Side-chain swaps in a minibinder against a CENP-V/GFA domain protein

The target is a CENP-V/GFA domain-containing protein from Rhodobacterales, possibly a single domain of it. The site combines an exposed strand, neighbouring hydrophobic side chains and loops rich in acidic residues.

Target sequence: MMRDGPFHGRCLCGAVRVTAARLDDEISACHCDLCTRWGGGVQMGIEAPADGLSIDGPVKVHRSSRLAERGWCDTCGSAVFFRYVEDRDTGYLELSPGLFDNAGGARLTRVVYADRRPHGYWLEGEDVARIGRKSYEADNPHLSQETTP

Starting 66-residue minibinder: QSSTHPIIHFFIIDGKEYIVEVYKDDRKIELYVKSNSRKLVKKLNAPLDVDVSDNDTVKKFIKENL

Every structure and binding effect described here is computed, and none is measured.

At the start, the binder's first strand pairs through its backbone with the target around L53 and I55. Binder H5 lies against target G57 and P58, binder F10 sits among nonpolar side chains, and binder K34 and K59 form salt bridges with target D89 and D51, respectively. All swaps are in the binder, and each candidate is compared with its parent, the best design so far.

Problem 1. What does I7R, in the first strand, do? Solution. Predicted binding is weaker, and the parent stays. Binder I7 rests against target D56, so arginine might seem to offer a salt bridge, but the candidate cannot be placed reliably on the target. One possible reason is that β-branched isoleucine supports the strand better.

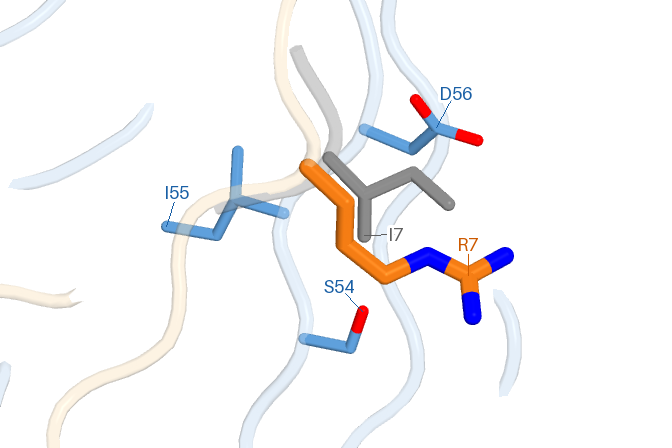
I7R near target S54, I55 and D56, with the old side chain gray, the new one orange and target residues blue. Each close-up shows one of several predicted models, with close polar atoms joined by dashes; the text follows the consensus of the predictions, so the two can differ.

Problem 2. How does F11Y, further along that strand, fare? Solution. It scores above the parent and is carried forward. Either ring only grazes target A50 and D51, but nearby, binder F10 gains a backbone hydrogen bond with target G52, binder I12 gains one to target D51, and binder N55 meets G52. Binder K34 stops packing against target R83. The benefit may come indirectly, through better strand pairing.

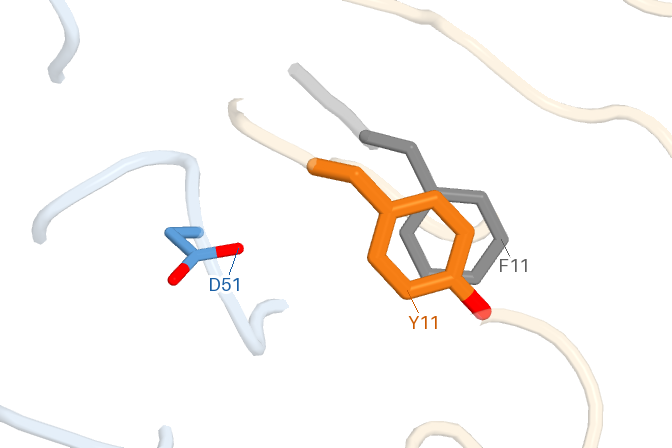
F11Y beside target D51.

Problem 3. What follows from S37K, in a binder loop? Solution. Predicted affinity falls, so serine stays. Its hydroxyl hydrogen-bonds to target R63, whereas lysine finds no lasting partner. A long, positive side chain is probably a poor substitute beside an arginine.

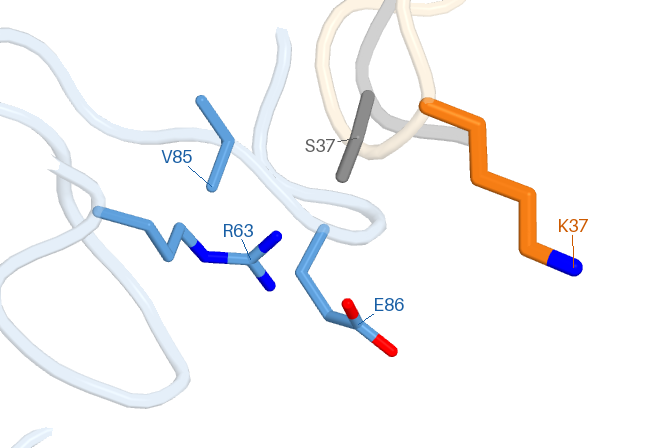
S37K with target R63, V85 and E86.

Problem 4. What happens when F10E puts an acid in the first strand? Solution. The candidate is predicted to bind far more weakly and is dropped. Binder F10 nestles against target A50, L53, I55 and L93, while its backbone bonds with G52 and L53. Glutamate yields no dependable binding arrangement, plausibly because it removes the ring's packing and brings charge to a hydrophobic patch.

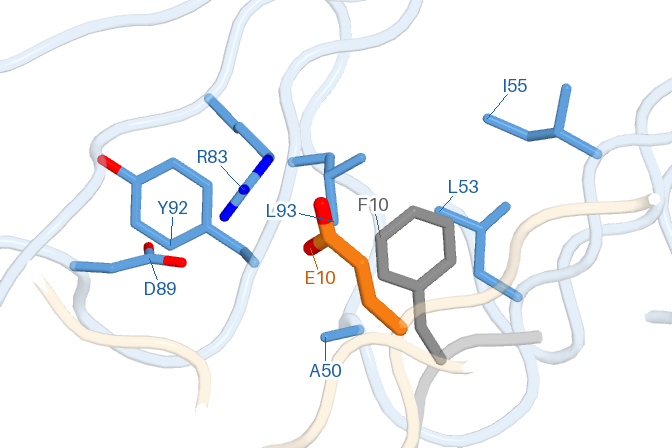
F10E laid onto the parent's pose, with target A50, L53, I55 and L93 among the residues drawn.

Problem 5. How does H5Y/V41L, changing a loop and the fourth strand, compare? Solution. Predicted binding is much stronger, and both swaps join the parent. Binder H5 touches target G57 and P58 and hydrogen-bonds to the G57 backbone. Tyrosine gives up that bond but keeps the packing, extends it to target V59 and D74, and hydrogen-bonds to D74. Binder E17 also gains a bond to the backbone of target T90. Neither residue at binder position 41 holds a target contact, so tyrosine's longer reach is the likelier cause, though neither swap is tested alone.

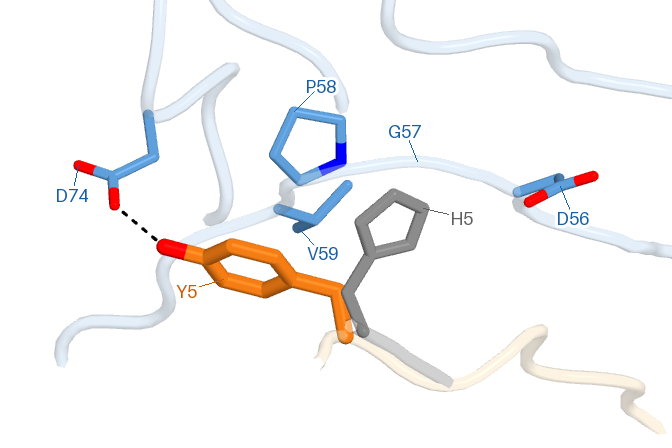
H5Y with target D56, G57, P58, V59 and D74.

Problem 6. What does I19W/R38Q, in the second strand and a loop, do? Solution. Predicted affinity falls sharply, and neither swap is kept. Binder I19 only brushes target R83, while tryptophan lies against V61, F81 and R83. However, glutamine loses the salt bridge from binder R38 to target E69, and binder Y5 lets go of target V59 and D74. These losses appear to outweigh both the added packing and the removal of a positive charge near R83, but the blame cannot be divided between the swaps.

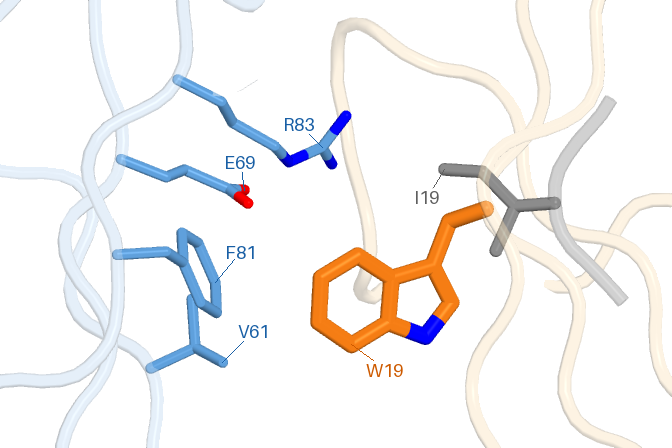
I19W with target V61, E69, F81 and R83.

Problem 7. Where does N55E, in the binder's helix, rank? Solution. It scores far below the parent, which stands. Asparagine touches target G52 and hydrogen-bonds to S54 and the L53 backbone, while glutamate merely skims G52 and S54. Being longer and unable to donate hydrogen bonds, it probably fits this strand poorly. Binder Y5, E17 and K34 also lose contacts.

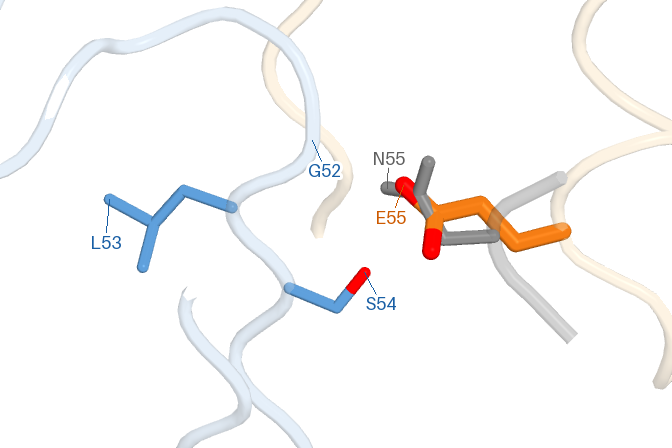
N55E beside target G52, L53 and S54.

Problem 8. What is the effect of P6T, just before the first strand? Solution. Predicted binding is much weaker, so proline remains. Binder P6 makes only glancing contact with target I55 and G57. Threonine adds a backbone hydrogen bond with G57, and binder K24 gains a salt bridge with target D56, yet binder Y5 loses target V59 and D74. Proline's rigidity may be what positions its neighbour.

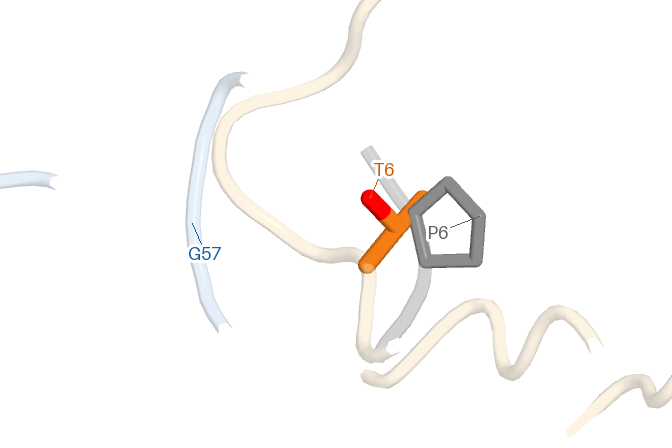
P6T beside target G57.

Problem 9. How does P6S/I12H, at opposite ends of the first strand, fare? Solution. The pair is predicted to bind far more weakly and is discarded. In the parent, binder I12 packs against target D51 and makes a backbone hydrogen bond to it, while binder P6 has little contact. The candidate's placement is too uncertain to read contacts from. Losing proline's rigidity could again matter, but either swap may be responsible.

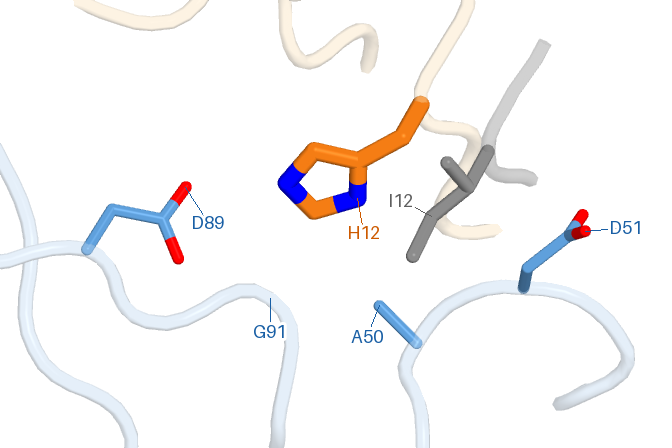
I12H with target A50, D51, D89 and G91.

Problem 10. What about the combination I12H/R38Y? Solution. Predicted affinity falls steeply, leaving the parent in place. Histidine keeps isoleucine's contacts with target D51 and adds packing against G91. Tyrosine forfeits arginine's salt bridge with target E69 and scarcely reaches R83, while binder E17 loses contacts with target D89, T90 and G91. Both candidates that replace R38 lose the bridge, which suggests it matters, although each carries a second swap.

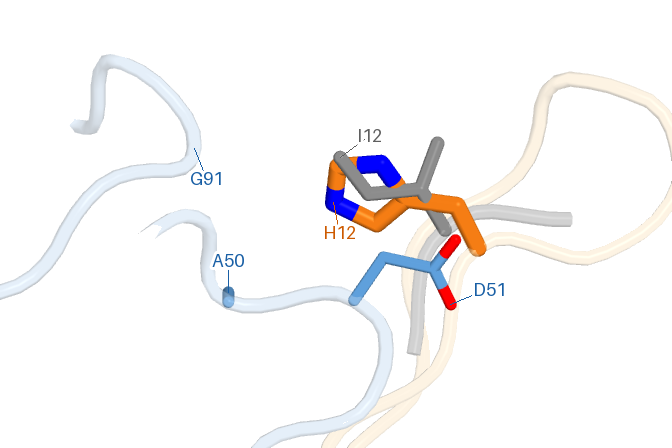
I12H with target A50, D51 and G91.

Problem 11. What does a neutral amide do in F10Q? Solution. The candidate scores far below the parent and is set aside. Phenylalanine's packing against target A50, L53, I55 and L93 gives way to a complex with no well-defined geometry. Since glutamine is uncharged, the fault it shares with glutamate is probably the loss of a large hydrophobic ring.

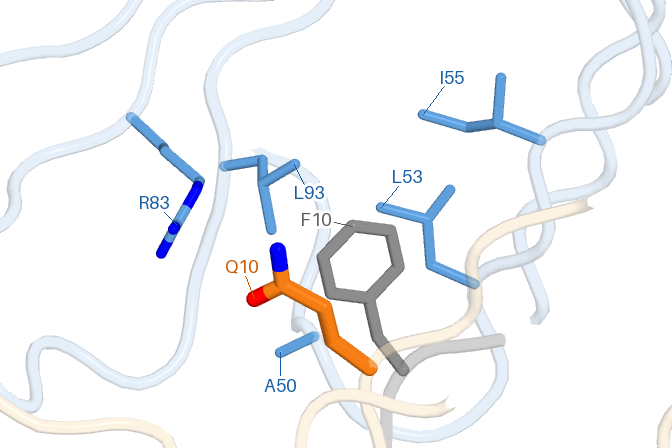
F10Q laid onto the parent's pose, with target A50, L53, I55, R83 and L93.

Problem 12. How does K34Y, in the third strand, compare? Solution. It is predicted to bind more tightly and becomes the parent. Lysine hydrogen-bonds to the backbone of target Y84 and R88 but sits near positively charged R83. Tyrosine has no persistent target contact. Instead, binder N36 gains hydrogen bonds to R83, and binder R38 packs against target E69. Relieving the repulsion may let this binder loop settle.

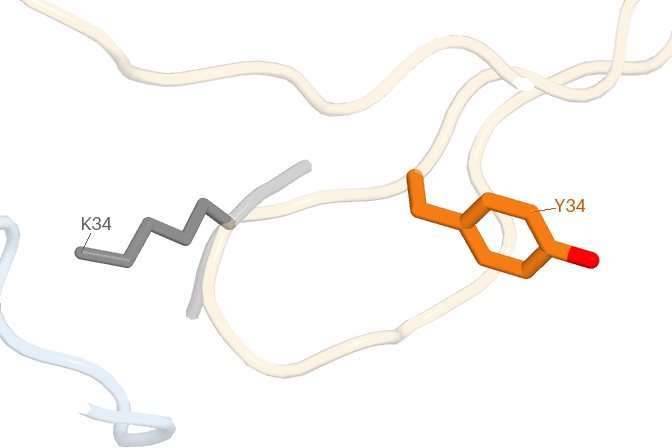
K34Y with the old binder laid onto the new pose, and no target residue near enough to draw.

Problem 13. What happens with a positive charge in the helix, N55K? Solution. Predicted binding is far weaker, and asparagine is retained. Lysine lies along target G52, L53 and S54 but loses asparagine's hydrogen bonds to L53 and S54. Taken with N55E, this suggests a need for the short amide's bonding geometry, which neither charged residue supplies.

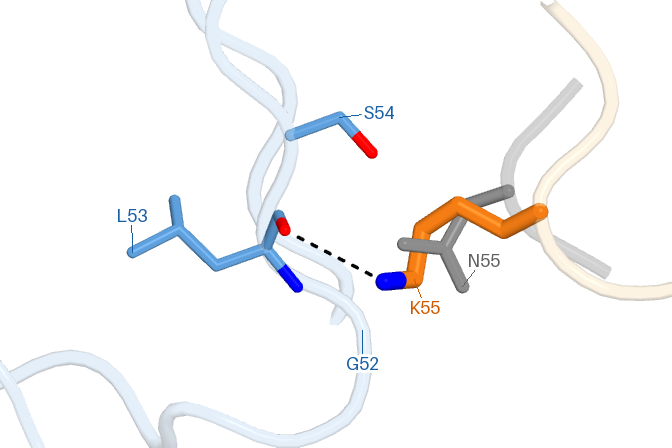
N55K beside target G52, L53 and S54.

Problem 14. What follows from two first-strand swaps, F10R/I12S? Solution. Predicted affinity falls a long way, and the parent is unchanged. Binder F10 covers the hydrophobic patch and binder I12 touches target D51 and G91, but with arginine and serine no trustworthy placement emerges. This fits the other polar replacements of F10, though serine may contribute too.

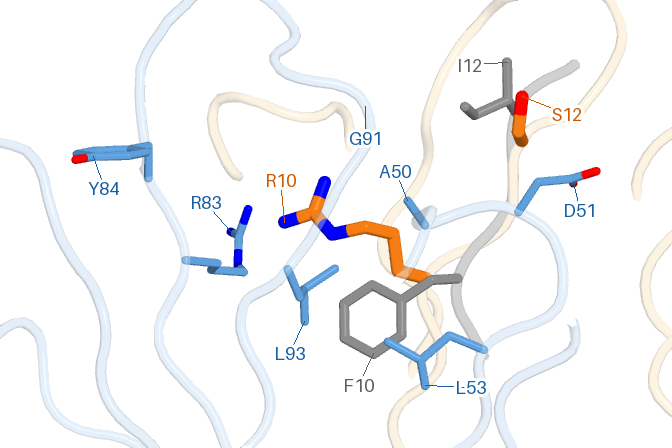
F10R/I12S laid onto the parent's pose, with target residues including A50, D51, L53, G91 and L93.

Problem 15. Where does I7N rank? Solution. It scores far below the parent and is not kept. Asparagine rests against target D56 just as isoleucine does. Binder H9 trades its hydrogen bond to target S54 for packing, binder N55 stops packing against target G52, and other contacts shift. These changes do not clearly explain so large a drop, though, as with I7R, a weaker preference for strand shape may contribute.

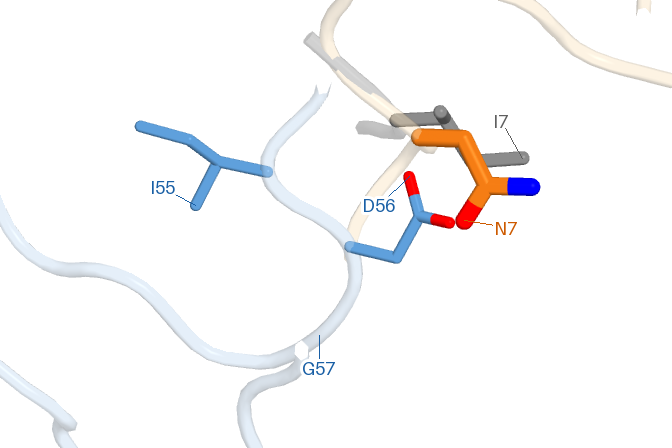
I7N with target I55, D56 and G57.

Problem 16. What does shortening two first-strand side chains with I8V/H9N do? Solution. Predicted binding is weaker, so the parent stays. Valine preserves the backbone bond with target I55, and asparagine preserves the hydrogen bond to target S54. Among other shifts, binder E17 gains a salt bridge with target R83, binder N36 loses a bond to R83, and binder Y5 loses packing against target D74. The contacts single out neither swap.

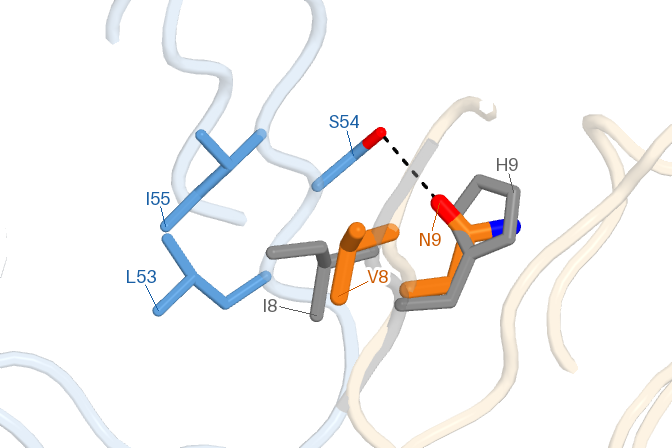
I8V/H9N with target L53, S54 and I55.

The best design overall is candidate 12, which carries H5Y/F11Y/K34Y/V41L and is predicted to bind far more tightly than the start, with a confidently modelled interface.

Final sequence: QSSTYPIIHFYIIDGKEYIVEVYKDDRKIELYVYSNSRKLLKKLNAPLDVDVSDNDTVKKFIKENL

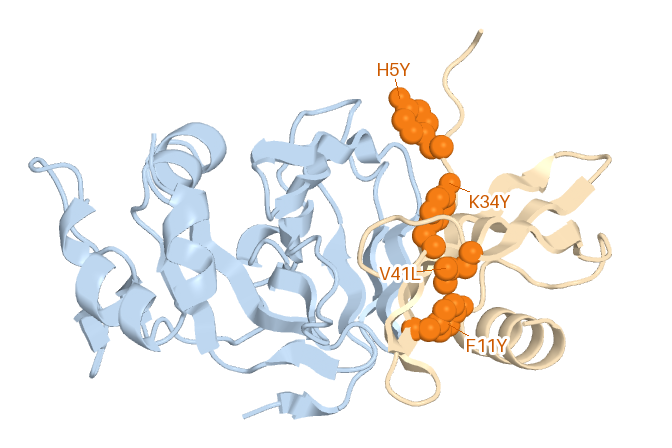
The whole final complex, with the target pale blue, the binder pale orange and side chains that differ from the start as orange spheres.

The predictions favor a binder strand that pairs with target G52 to I55 and sets a large hydrophobic ring, F10, against target A50, L53, I55 and L93. Along that binder strand they prefer β-branched I7 and tyrosine at 11, with support for I8, H9 and I12 coming only from paired swaps. Beside it, rigid P6 appears to help binder Y5 reach target V59 and D74. In the helix, binder position 55 suits a short amide that bonds to target L53 and S54. Small, polar S37 and the salt bridge from binder R38 to target E69 also seem worth keeping.

The predictions argue against polar residues at binder positions 7 and 10, long charged ones at 55, and lysine at 34 or 37, near the target's arginines. They also disfavor candidates that add new contacts while loosening the hold of binder Y5 on target V59 and D74.